Mutating a minibinder against TtgR

The target was the HTH-type transcriptional regulator TtgR from Actinomycetes.

Target sequence: MGNREDLLAGARRAILERGVAKVTARDIAAEAGVSLAAIGYHFGSKDELVTAALLESVGDGIGDGMEAIVGETAALPMLDGFAQLWDRIPTVFAENREALLASLENTVRVLRDADGARALGDAAEQGYQGIAEQLRASHPELDDAQVQAVAKLDFALVQSLGIMWLMNPQSLPSGAELALAVTALARD

Starting binder sequence: MLTKKAQYLFDKFKDYVEEKKKKGSGFDIIFFIINFISLVVNEIEDNPEDRSEFYRRIRELLR

Predicted structure:
């Protein structure tokens, strides 16, 4: 609403086009269609505005969508919640297509650096622990090894399904199909 | 030592990670961290030592 909202949207576009390192206050003001002085007035500095825009850009992504689904299905039996998560994930991907593409591109760039790969590994570990805590709370019948295994499976699936969705949204297995596959592997 | 811009970005990242950890949100925190690291590191374009130090600081924070 008004200049503040316009500045945030303009900053996101300018960062996308020029990158964080190269974007200027002039670039942002031009993208937002407002005066250069508005940055100082609403955010105090270009750096504060850029930070706010970055946090907004990465904070509305696939993780938020998955967290909402997991919360809405926490009371279901484990396999039913699993099926619902993966039945509903295409909607999350569709709402976050550009973030998904950017995440894949940027992940490859970081992985080319050995220190970067280690940092991403540490990030994944933090995520696994958080997912495992949620699973333990929702499904106390699972032991620690089981919750850790399911957390890692969920993360592997979201990565793989995201790539498959980008190639062809119609090709994704349904959550029901994935649940069927899990049941088939477990016995027969 | 990080440059002024890199230090500023790291401090903001640290604050955001601490807030996400308080929520206990596993999927949200993992995707946020991966995407933020990826985005910010790609924009620290002019100093390999700065990139290495940034990664080291992130790993310390995530421990």
């Amino acid at each position: 609403m008004g200049n503040r909202e316009d500045l945030l949207a303009g900053a996101r576009r300018a960062i996308l086009e020029r990158g964080v390192a190269k974007v200027t206050a002039r670039d942002i003001a031009a993208e937002a269609g407002v005066s250069l002085a508005a940055i100082g007035y609403h955010f105090g500095s270009k750096d504060e505005l850029v930070t706010a825009a970055l946090l907004e850009s990465v904070g509305d992504g696939i993780g938020d969508g998955m967290e909402a689904i997991v919360g809405e299905t926490a009371a279901l039996p484990m396999l039913d919640g699993f099926a619902q998560l993966w039945d509903r994930i295409p909607t999350v991907f569709a709402e976050n297509r550009e973030a998904l593409l950017a995440s894949l591109e940027n992940t490859v760039r970081v992985l080319r650096d050995a220190d970067g790969a280690r940092a991403l590994g540490d990030a994944a570990e933090q995520g696994y622990q958080g997912i495992a805590e949620q699973l333990r709370a929702s499904h106390p019948e699972l032991d620690d090894a089981q919750v850790q295994a399911v957390a890692k499976l969920d993360f592997a699936l979201v990565q793989s399904l995201g790539i498959m969705w980008l190639m062809n949204p119609q090709s994704l297995p349904s959550g029901a199909e994935l649940a069927l596959a899990v049941t088939a592997l477990a016995r027969d | 030592m990080l440059t002024k811009k890199a230090q500023y970005l790291f401090d903001k990242f640290k604050d955001y990670v601490e807030e996400k950890k308080k929520k206990g949100s596993g999927f949200d925190i993992i995707f946020f961290i991966i995407n933020f690291i990826s985005l910010v590191v790609n924009e620290i374009e002019d100093n390999p030592e700065d990139r290495s130090e940034f990664y080291r600081r992130i790993r310390e924070l995530l421990r």

All structures, and every gain, loss or tie in binding, were computed rather than measured.

Mutant 1. K23E was predicted to lower affinity relative to the starting design, the initial reference. Binder K23, in helix 1, had no stable target contact, and the mutant could not be placed reliably, so the contacts did not explain the cost of this charge reversal.

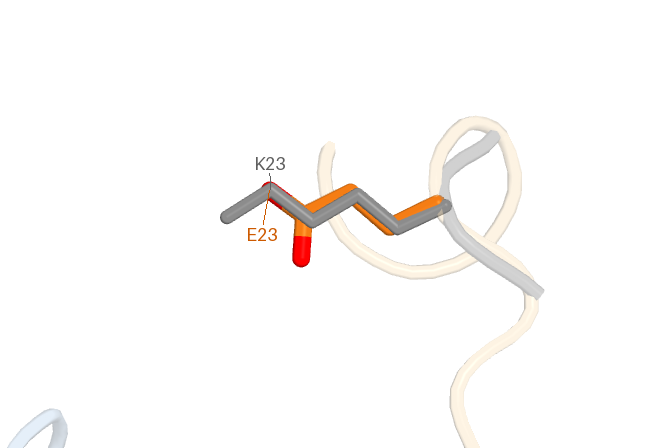
K23E overlaid on the reference pose, with the old side chain gray, the new one orange and no target residue (otherwise blue) near enough to draw. The close-ups each come from a single predicted structure, whose polar contacts are dashed; the text follows the consensus of the predictions, so the two can differ.

Mutant 2. I34L was modelled as neutral for binding. In helix 2, isoleucine lay against target L120 and F155. Leucine kept L120 but exchanged F155 for S103, N106 and T107, apparently an even trade, and was not retained.

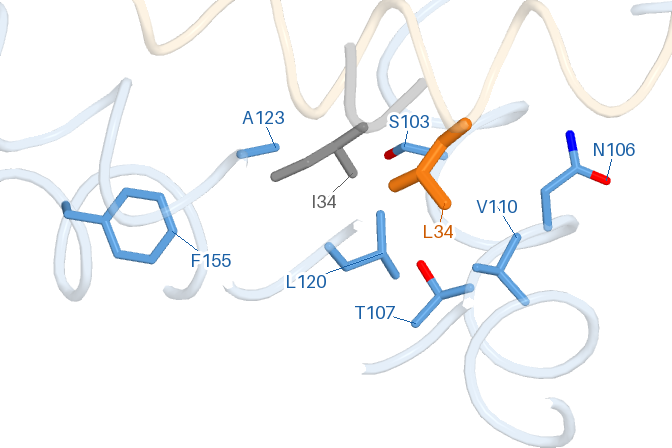
I34L among target S103, N106, T107, L120 and F155.

Mutant 3. With L62F, predicted recognition of the target roughly equalled that of the reference. Both side chains rested on target D122, A123 and Q126 from helix 3. The ring found no new partner, a backbone hydrogen bond to Q126 was lost, and leucine stayed.

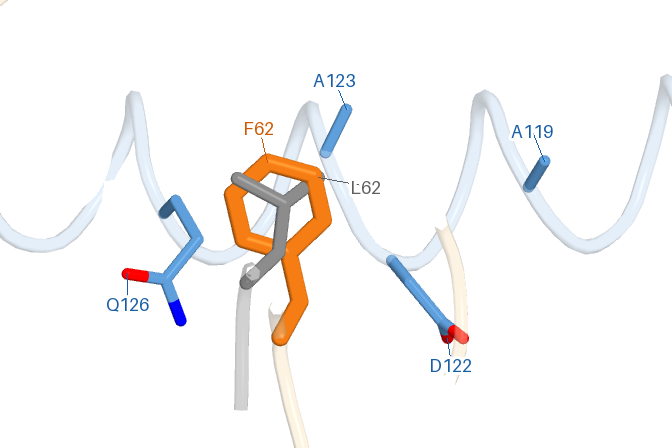
L62F beside target D122, A123 and Q126.

Mutant 4. F27Y/R51I was computed to be affinity-lowering. Binder F27, in helix 2, had nestled among target M66, V70, I131 and D154, while binder R51, in helix 3, had no consistent partner. The mutant's placement was uncertain, and this pair alone could not show which mutation was responsible.

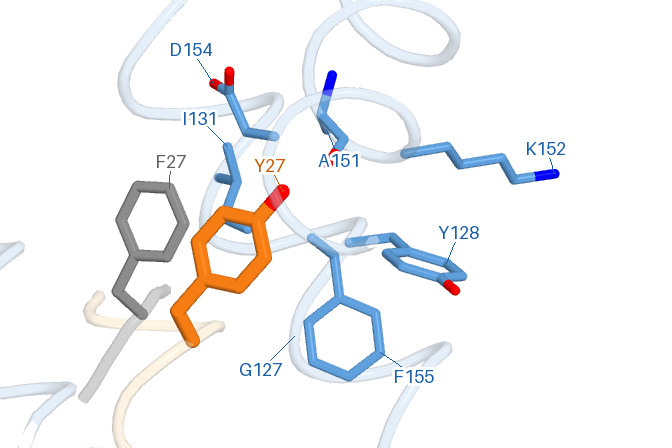
F27Y overlaid on the reference pose near target I131, D154 and F155.

Mutant 5. D28E/E43N was neutral for predicted binding and was set aside. In helix 2, E28 traded a backbone hydrogen bond to target E67 for contact with G59 and G63, but still held a negative charge near target D64. E43N removed only a glancing contact with target V20.

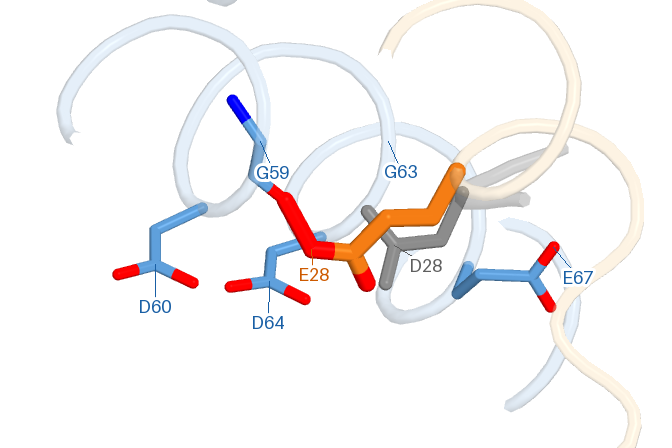
D28E near target G59, G63, D64 and E67.

Mutant 6. With F31Y, modelled recognition was poorer than in the reference. The helix 2 phenylalanine had pressed against target I62, G63 and V158, and the mutant had no dependable pose. This largely nonpolar patch may have accommodated a hydroxyl poorly.

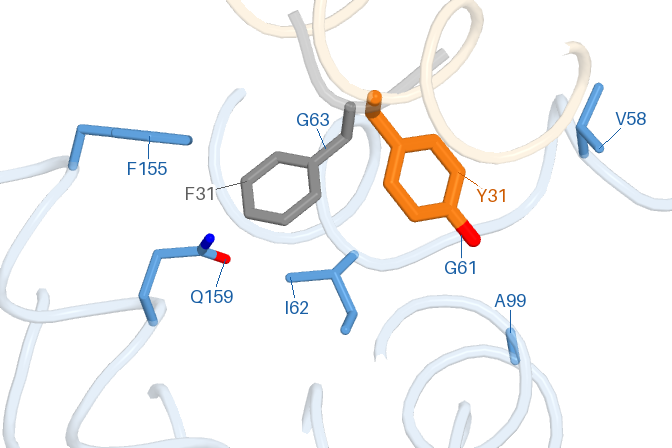
F31Y overlaid on the reference pose near target I62, G63 and F155.

Mutant 7. L39F/R59Y was predicted to weaken affinity. Binder L39, in helix 2, had touched target L54. Binder R59, in helix 3, had formed a salt bridge with target D122 despite the nearby positive charge of R118. Crowding or loss of that bridge could have mattered, but no reliable pose emerged to distinguish them.

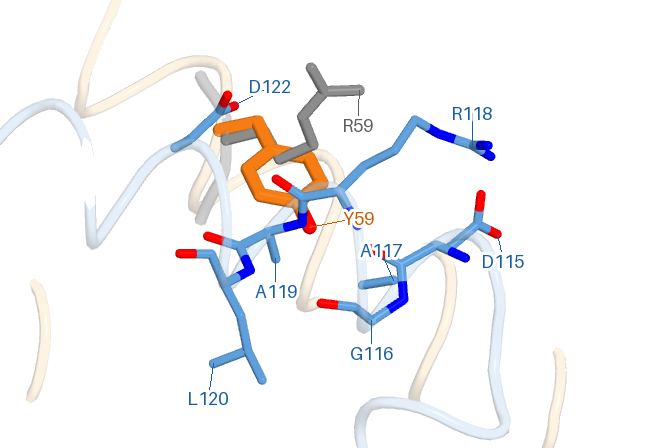
R59Y overlaid on the reference pose near target R118, A119 and D122.

Mutant 8. F31V/F32Y was computed to be neutral for binding and was not kept. Valine met target D60 instead of I62, G63 and V158, while the neighbouring tyrosine preserved the contact with target V58. A ring at binder position 31 thus seemed dispensable, at least in this pairing.

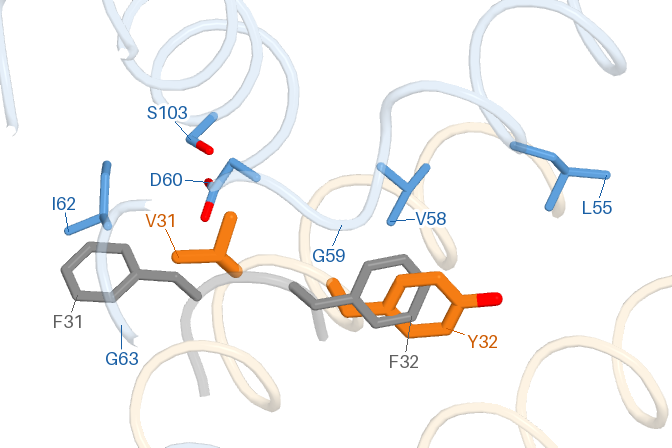
F31V/F32Y beside target V58, D60, I62 and G63.

Mutant 9. With S25Q/F32Y, predicted recognition fell below that of the reference. Binder loop residue S25 had contacted target E67, and binder F32 had contacted V58, but the mutant's position was unresolved. Because mutant 8 tolerated F32Y, suspicion fell on S25Q, although it was not tested alone.

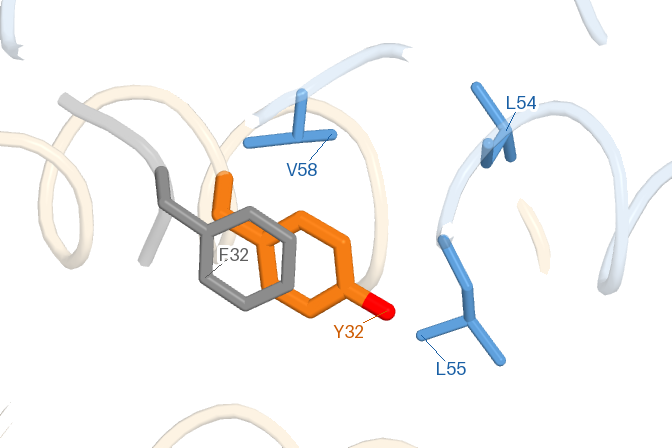
F32Y beside target L54, L55 and V58.

Mutant 10. F27Y alone was modelled as affinity-preserving, leaving the reference unchanged. Tyrosine remained among target M66, V70, I131 and D154, gaining a hydrogen bond to D154 and losing the backbone one to E67. This suggested that mutant 4 had suffered from R51I or from the combination.

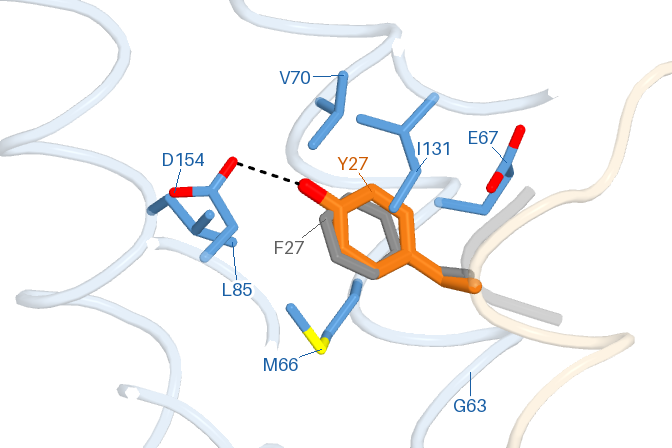
F27Y among target M66, E67, V70, I131 and D154.

Mutant 11. D28S/I33A was favorable for predicted binding and became the reference. In helix 2, serine replaced a like-charge encounter with target D64 by a hydrogen bond, while alanine only grazed target A123, where isoleucine had packed. Relief of repulsion was a plausible cause, consistent with the tie when D28E kept the charge, but neither mutation was isolated.

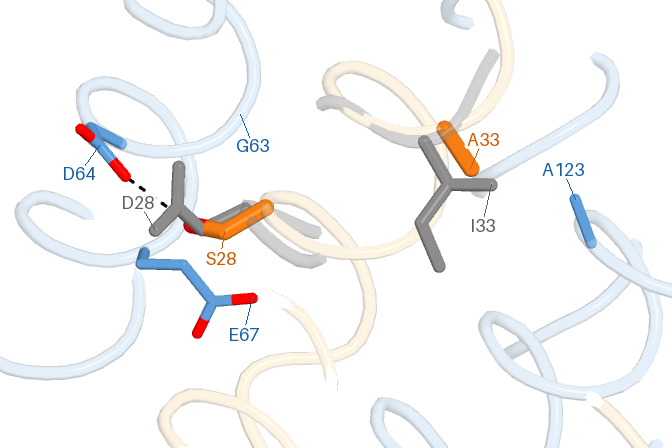
D28S/I33A with target D64, E67 and A123.

Mutant 12. With Y55F, computed recognition improved, and this mutant became the reference. Either ring, in helix 3, lay against target D115, G116 and A119, so the hydroxyl may have been costly to shield from water. Elsewhere, binder K23 gained a backbone hydrogen bond to target Q134 and binder I30 reached Y128, while binder N35 lost its hydrogen bond to S103.

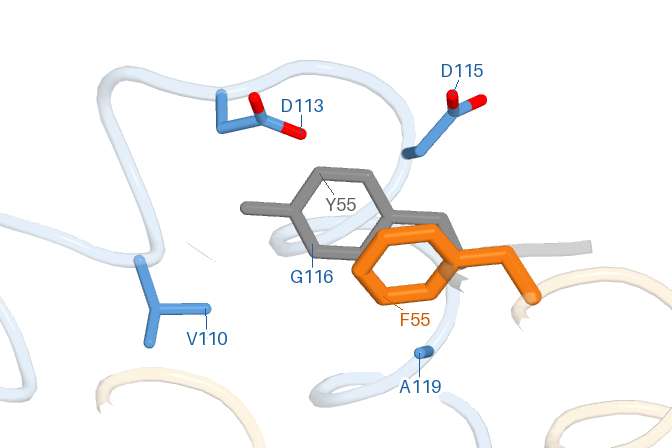
Y55F against target D115, G116 and A119.

Mutant 13. S38T was predicted to reduce affinity. The helix 2 serine had hydrogen-bonded to target N106 and R109, whereas threonine bonded to the N106 backbone and lost R109. Its extra methyl group may have disturbed the geometry of this polar site.

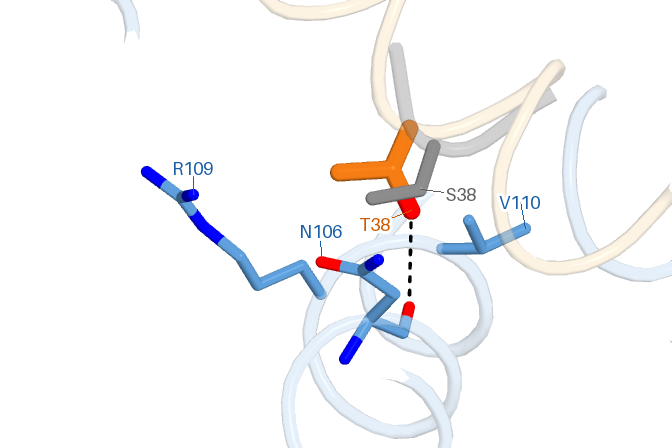
S38T beside target N106, R109 and V110.

Mutant 14. K20R/K23V was unfavorable for modelled binding. In helix 1, arginine kept the salt bridge to target D64 and added one to D60, but valine lost the backbone hydrogen bond to target Q134. Together with K23E, this hinted that lysine suited position 23, without clearing K20R.

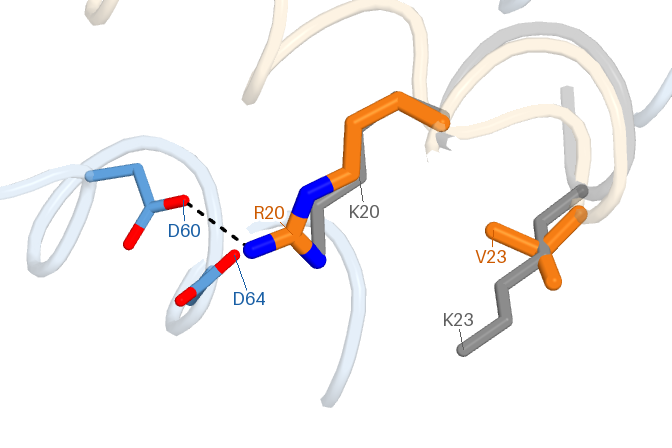
K20R/K23V with target D60 and D64.

Mutant 15. With I29V/A33F, predicted recognition was weaker than in the reference. In helix 2, valine gave up contact with target Q126, while phenylalanine engaged target A119, L120 and A123, a patch alanine had scarcely reached. Binder K21 and K23 also lost their contacts with target Q126 and Q134, so the pair may have shifted the binder.

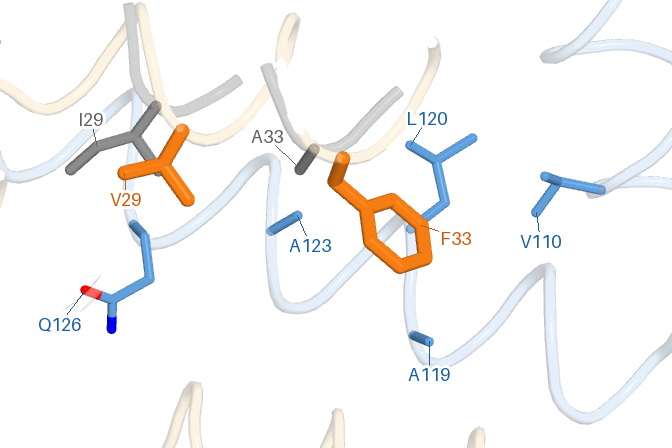
I29V/A33F near target A119, L120, A123 and Q126.

Mutant 16. F27L was computed to lower affinity. Leucine retained target G63, M66, E67 and I131 but no longer reached D154, and binder K23 lost its bond to Q134. Since tyrosine had been tolerated, this pocket seemed to prefer the reach of an aromatic ring.

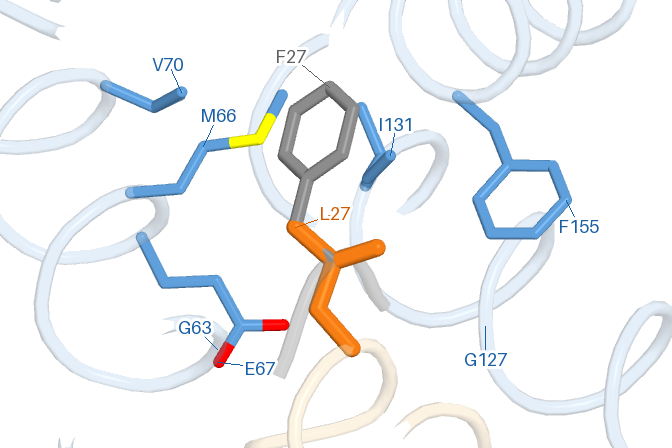
F27L among target G63, M66, E67 and I131.

Mutant 17. I37F was strongly favorable for predicted binding and became the reference. From helix 2, phenylalanine kept target V110, A119 and L120 and exchanged G116 for A123, probably filling this nonpolar surface more fully. Binder K21 and S52 gained hydrogen bonds to target Q126 and D115, respectively, although binder Y16 lost its hold on D60.

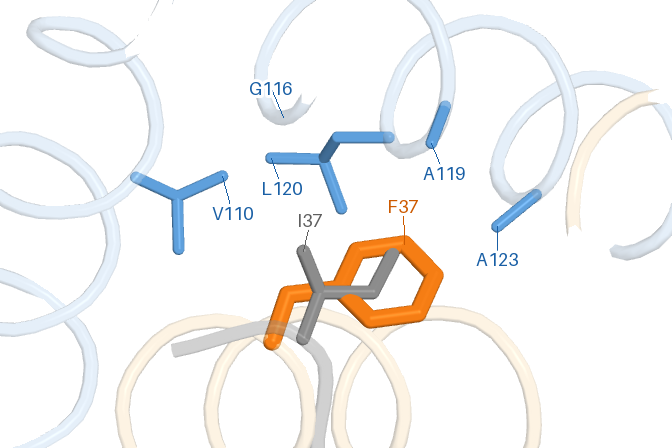
I37F among target V110, G116, A119, L120 and A123.

The best design overall carried D28S/I33A/I37F/Y55F. It had a confidently modelled interface and was predicted to bind far better than the starting design.

Final binder sequence: MLTKKAQYLFDKFKDYVEEKKKKGSGFSIIFFAINFFSLVVNEIEDNPEDRSEFFRRIRELLR

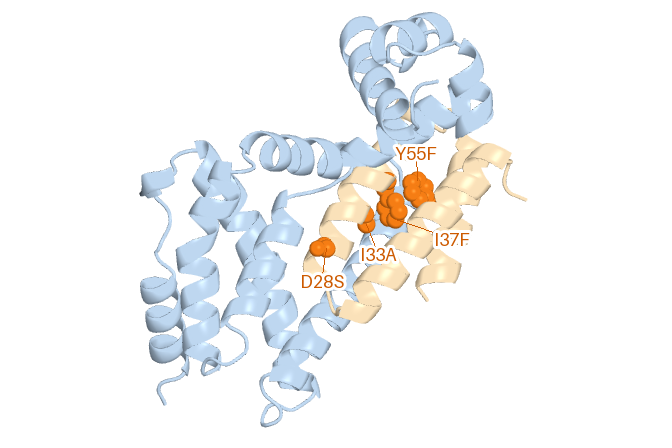
The final complex, with the target pale blue, the binder pale orange and the mutated side chains as orange spheres.

Against this target, the predictions favored a largely hydrophobic helix 2 as the core of the interface. They preferred an aromatic ring at binder position 27, beside target M66, I131 and D154, and above all phenylalanine at 37, against target V110, A119, L120 and A123. Binder I30, F31, F32, I34, F36 and L39 completed that face, and helix 3 did better with phenylalanine than tyrosine at 55. Small polar side chains suited the polar sites: serine at 38 by target N106, and serine at 28 by target D64, the latter tested only alongside alanine at 33.

The predictions argued against replacing binder K23, adding a hydroxyl to F31, shrinking F27 to leucine or branching S38, and against the pairs I29V/A33F, L39F/R59Y, S25Q/F32Y and F27Y/R51I. Extra bulk or an extra salt bridge did not guarantee a predicted gain, so each new contact had to be weighed against those lost elsewhere.